Student: The target is a DUF982 domain-containing protein from Mesorhizobium: MMDNKPFEKPVVVELGHVGKYREIRSTQETAECLMTVWPLNRGPRHRDALDTCLKVLEGYRSTADARRALVEAAKESDVLVPEERLSDGRLPEDKLPEGKLPQGKLH

The starting nanobody, numbered sequentially along its chain, is: QVQLVESGGGVVQPGRSLRLSCAASGFILSEYYMGWYRQAPGKQRELVASIVDGYDIINYADSVKGRFTISRDNSKNTMYLQMNSLKPEDTAVYYCAKVVIGPSGTERYWGQGTQVTVSS

Folding the sequences together gives this model.
Amino acid sequence: MMDNKPFEKPVVVELGHVGKYREIRSTQETAECLMTVWPLNRGPRHRDALDTCLKVLEGYRSTADARRALVEAAKESDVLVPEERLSDGRLPEDKLPEGKLPQGKLH
Amino acid sequence: QVQLVESGGGVVQPGRSLRLSCAASGFILSEYYMGWYRQAPGKQRELVASIVDGYDIINYADSVKGRFTISRDNSKNTMYLQMNSLKPEDTAVYYCAKVVIGPSGTERYWGQGTQVTVSS
């Protein structure tokens, strides 16, 4: 049984170009981002985050675990946007249109 | 049209091995999150093993770790489950699944299943 319960608090990341932000609100969105659009300067936190997300989606871990793992992967890749950088509490919406998450290939 | 065809099930004695196959058509198997699931009578369908190509992520249920191995042959667009040291509690219908994770939901595309029965 899958649980797409939203995160208690979204995670904002800067993906692609400077100023291109994405607000990530769920485990499914996290897995999608990690598999399709994540930067090449990734390491063990990226793999741990994807592994955690897949376990959450299969019911073995909590959504809080996925959120924490996402934050660590975002710190590792220098894409985390901390709350103090949000001038009015919202960034312009740059949410990437997403198709199939397990496309399997990242560059 | 997406199709998944499982094969390789049967009746075997405890301690023996079986290899299940999942032949995929209509998509490239290695591009997706794929899994083997099983459903014993009266129980919910549970994940047995899963694989995500290109990420070196393979997961197993605790009850099968060390005994089951998931693999793929991309030239045949086929996923496998090698099941060693089979136990009566492994008796179930086994399904392969293509798992599509989207921002609004997760969908699983199932095969018809193959019966595995482990009994003396």

How does it sit on the target?

Tutor: The structures and outcomes here are all computed predictions, and real binding may differ. The nanobody meets a mostly helical surface. Its Tyr33 in CDR1 and framework Tyr37 hydrogen-bond to target Glu58, with framework Leu47 alongside. CDR2 lies against target Met35 and the stretch from His46 to Asp51, while CDR3 reaches target Met2, Gln28, Leu57 and Glu58.

Student: Is the R108W candidate predicted to bind more strongly?

Tutor: No, it is predicted to bind more weakly. In CDR3, Arg108 rests against target Met2 and forms a salt bridge with target Glu58. Tryptophan is uncharged and may be too bulky here, but the candidate has no reliable placement to show that.

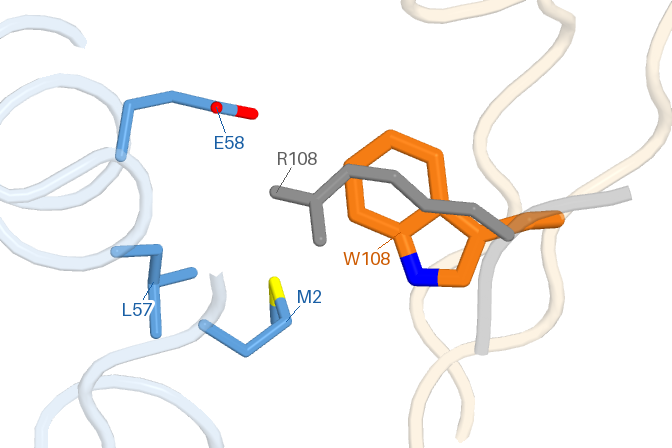
R108W, with the old side chain gray, the new one orange, and target Met2, Leu57 and Glu58 blue. These views use one predicted model apiece and draw its polar contacts as dashes; some don't hold up in repeat predictions, and the text doesn't count them.

Student: Is binding lower or higher after Y33R?

Tutor: Lower, as modelled. The binder's Tyr33 lies on target Leu54 while bonding to target Glu58. Arginine could in principle pair with glutamate, yet no convincing complex emerges, so charge seems a poor substitute for the ring and hydroxyl.

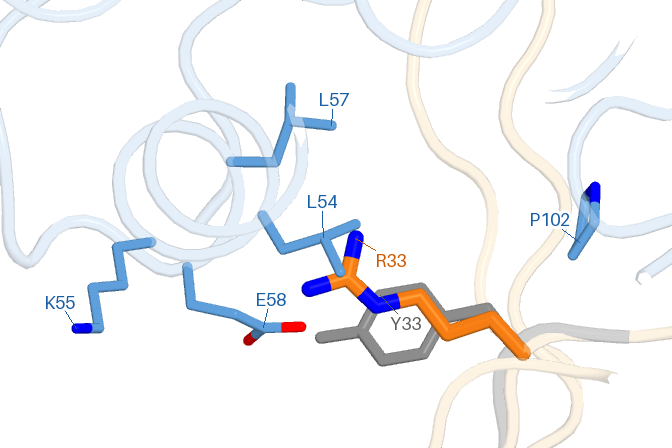
Y33R laid onto the parent's pose, with target Leu54, Lys55, Leu57 and Glu58.

Student: Give me a call on D53H: keep, cut, or indifferent?

Tutor: Indifferent; predicted binding is flat. Neither aspartate nor histidine at this CDR2 position touches the target consistently, and the parent sequence stays unchanged.

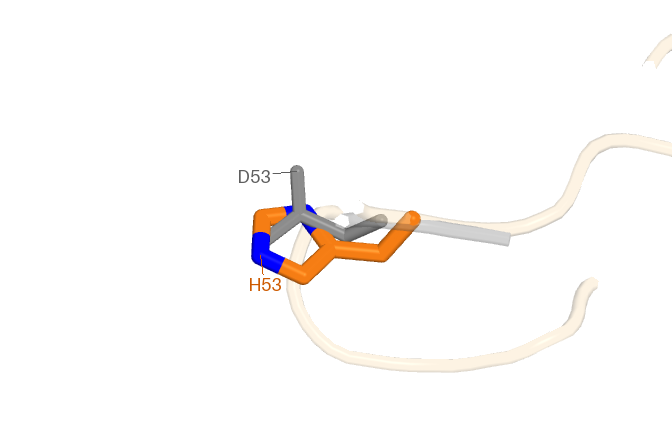
D53H, with no target residue near enough to draw.

Student: What does T106M do to the strength of the complex?

Tutor: Nothing notable is predicted. This CDR3 mutation trades a hydrogen bond to target Gln28 for packing against target Leu54, Leu57 and Glu58. The nanobody shifts, its Glu31 pairing with target Lys105 as its Ile101 leaves target Leu57. Gains and losses may cancel, and threonine stays.

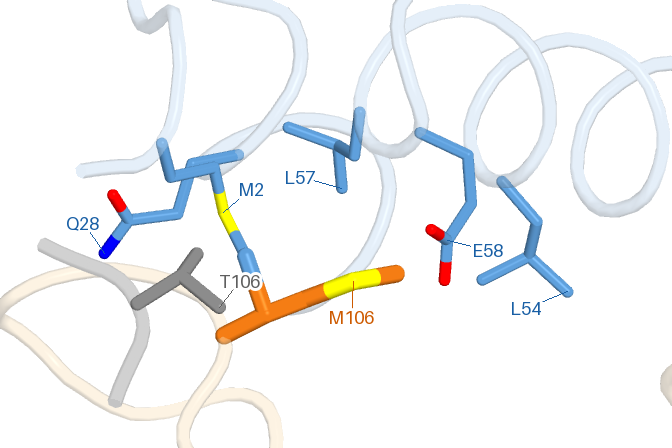
T106M, with target Gln28, Leu54, Leu57 and Glu58.

Student: Is K98Q expected to bind more strongly?

Tutor: No, the prediction is comparable. Neither side chain at this CDR3 position steadily engages the target. Binder Gly105 loses its backbone hydrogen bond to target Gln28 at no apparent cost.

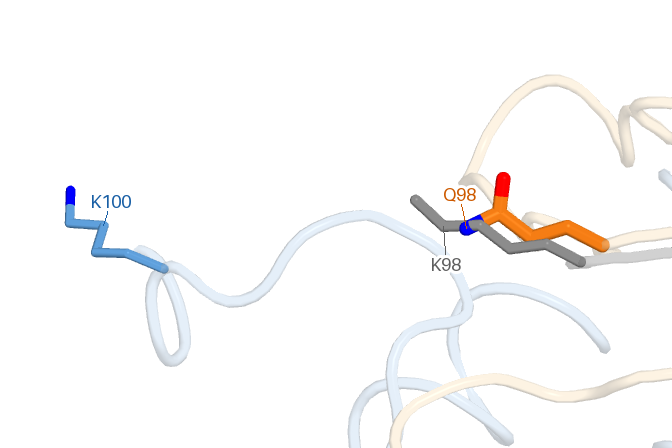
K98Q, with target Lys100.

Student: Does I28T leave binding lower or higher?

Tutor: Neither; it is modelled as essentially the same. This CDR1 position makes no lasting contact either way, although binder Ile101 now touches target Met35.

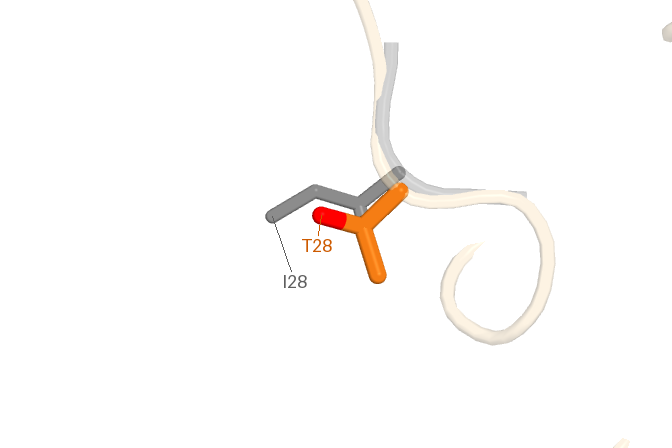
I28T, with no target residue close enough to show.

Student: Keep, cut, or indifferent on Y33L?

Tutor: Cut; predicted binding worsens, and the placement becomes uncertain. Leucine is hydrophobic enough for target Leu54, but it is shorter than tyrosine and cannot hydrogen-bond to target Glu58, which may explain the loss.

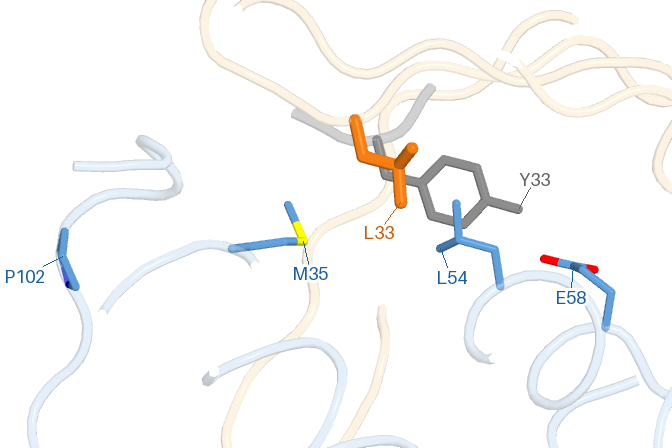
Y33L, with target Met35, Leu54 and Glu58.

Student: How does Y32S affect the strength of the complex?

Tutor: The prediction shows no real change. Neither residue at this CDR1 position holds a target contact. Elsewhere, binder Val52 meets target Leu54, while binder Tyr55 and Asn59 lose hydrogen bonds to target Met35 and Asp51, respectively. The parent sequence is still the starting one.

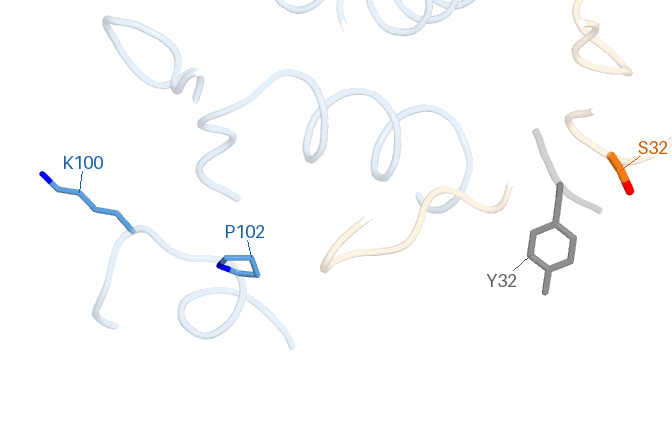
Y32S, with target Lys100 and Pro102.

Student: Is the Y55F candidate predicted to bind more strongly?

Tutor: Yes, stronger binding is predicted, and it becomes the parent sequence. In CDR2, Tyr55 hydrogen-bonds to the backbone of target Met35. Phenylalanine gives up that bond and contact with target Leu106, but stays against target Met35, His46 and Leu50. Its backbone bonds to target Arg47, and binder Ile101 picks up target Met35. This largely nonpolar patch may prefer a ring without a hydroxyl.

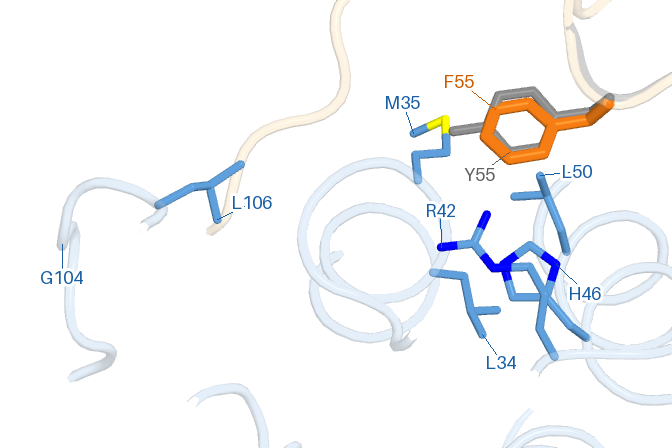
Y55F, with target Met35, His46, Leu50 and Leu106.

Student: Is binding lower or higher after F55M?

Tutor: Lower, by prediction, with no dependable binding arrangement. Methionine is hydrophobic but flexible, so target Met35, His46 and Leu50 probably favor the flat face that phenylalanine and tyrosine share.

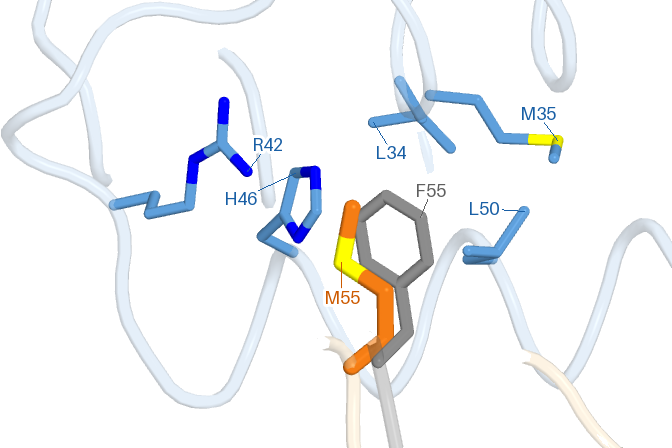
F55M, with target Met35, His46 and Leu50.

Student: What is your call on Y33F?

Tutor: Cut; predicted binding worsens sharply. Only the hydroxyl is removed, which points to its bond with target Glu58, although this complex is too uncertain for its contacts to be read.

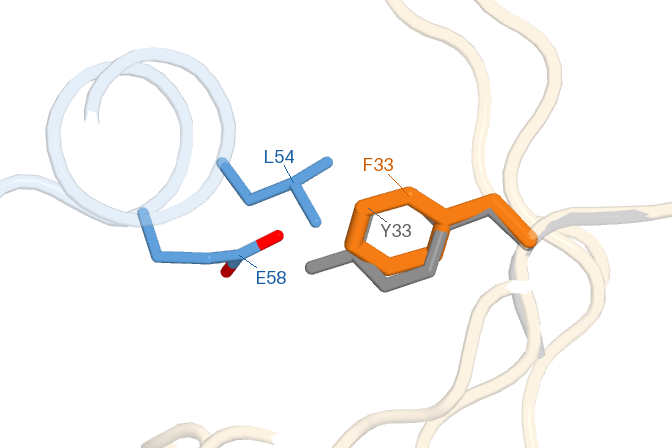
Y33F, with target Leu54 and Glu58.

Student: What does R108E do to the complex?

Tutor: It is predicted to strengthen it, so the mutation joins Y55F in the parent sequence. The salt bridge to target Glu58 goes, and the new glutamate only grazes target Met1 and Met2. The nanobody resettles: its Ile101 moves from target Met35 and Leu57 to Glu32, and its Gly102 backbone replaces its Thr106 in bonding to target Gln28. Since tryptophan also gives up the positive charge and fares worse, the benefit may come from this repositioning.

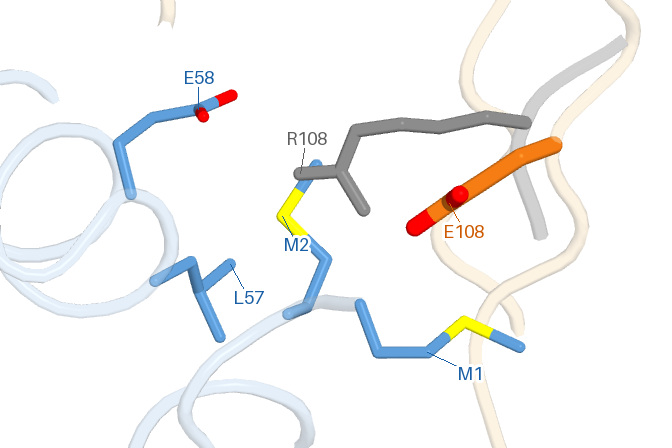
R108E, with target Met1, Met2, Leu57 and Glu58.

Student: Is G102Y expected to bind more strongly?

Tutor: No, it is expected to bind far more weakly, and it has no trustworthy placement. Glycine's small size and flexibility may be what lets the CDR3 backbone approach target Gln28, where tyrosine could crowd it.

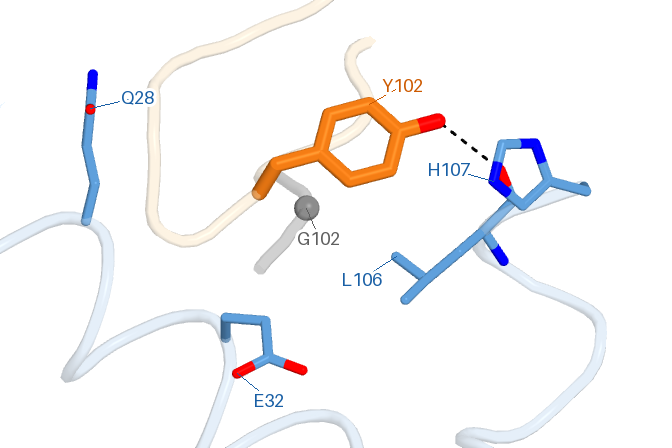
G102Y, with target Gln28 and Glu32.

Student: Lower or higher after Y33W?

Tutor: Predicted binding is much lower, and no clear arrangement emerges. Tryptophan can donate a hydrogen bond, but its larger ring probably cannot both fit against target Leu54 and aim that donor at target Glu58.

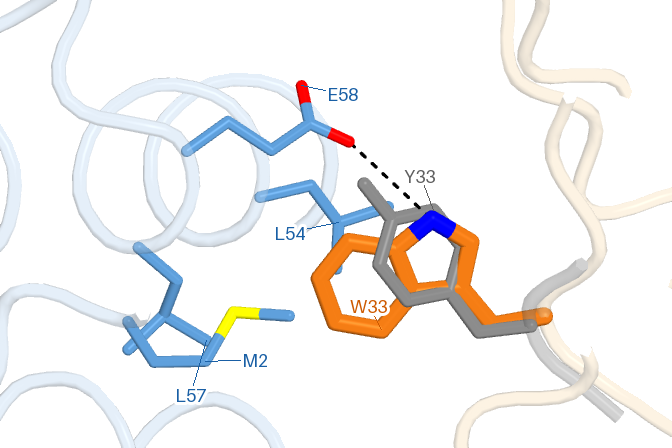
Y33W, with target Leu54, Leu57 and Glu58.

Student: Keep, cut, or indifferent on V52F?

Tutor: Keep; predicted binding improves greatly, giving a new parent sequence. In CDR2, Val52 only brushes target Met35 and Leu54, whereas phenylalanine settles against both and target Leu50, apparently filling a hydrophobic gap. Neighboring packing grows too: binder Tyr33 against target Glu58, binder Ile57 against target Leu54, and binder Ile101 against target Met35.

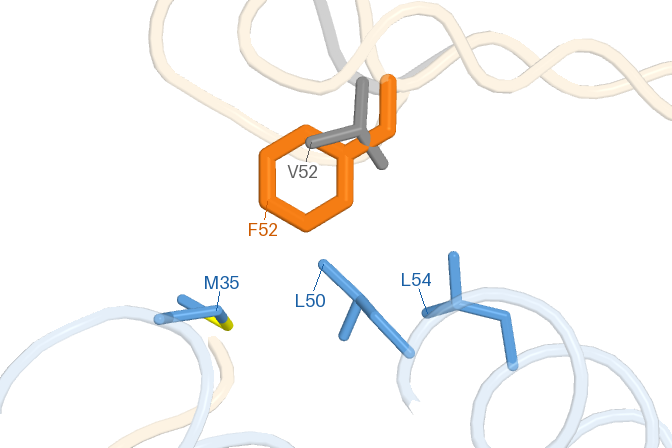
V52F, with target Met35, Leu50 and Leu54.

Student: What does Y33F do to the complex in this parent sequence?

Tutor: It greatly weakens it, as modelled. The ring still lies on target Leu54 but loses both its hydrogen bond and its packing with target Glu58, and binder Glu108 leaves target Met1. The hydroxyl seems to matter even with fuller packing nearby.

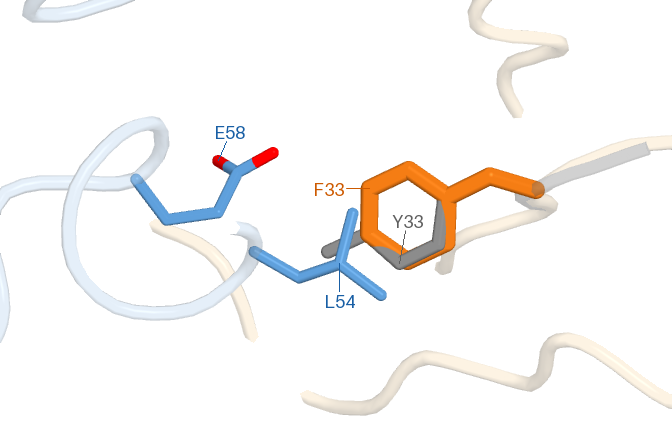
Y33F, shown beside target Leu54 and Glu58.

Student: Which candidate ranks best overall?

Tutor: Y55F/R108E/V52F, predicted to bind far better than the start, with moderate confidence in its interface: QVQLVESGGGVVQPGRSLRLSCAASGFILSEYYMGWYRQAPGKQRELVASIFDGFDIINYADSVKGRFTISRDNSKNTMYLQMNSLKPEDTAVYYCAKVVIGPSGTEEYWGQGTQVTVSS

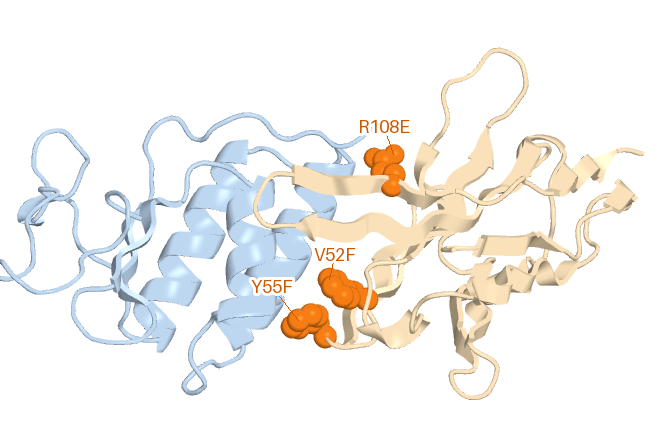
The whole final complex, with the target pale blue, the binder pale orange, and the V52F, Y55F and R108E side chains as orange spheres.

Student: So what does this target want from a binder?

Tutor: The predictions favor hydrophobic packing next to well-placed hydrogen bonds. Phenylalanines at binder positions 52 and 55 cover the patch around target Met35, Leu50 and Leu54. Binder position 33 wants tyrosine, with its ring on target Leu54 and its hydroxyl toward target Glu58. In CDR3, glycine suits position 102, and glutamate beats arginine at 108, perhaps indirectly. Binder Tyr37, Leu47, Asp56, Ile57, Asn59 and Ile101 also line the interface, though no candidate tests them.

The predictions argue against arginine, leucine, phenylalanine or tryptophan at binder position 33, methionine at 55, tyrosine at 102 and tryptophan at 108. The mutations at 28, 32, 53, 98 and 106 make little predicted difference.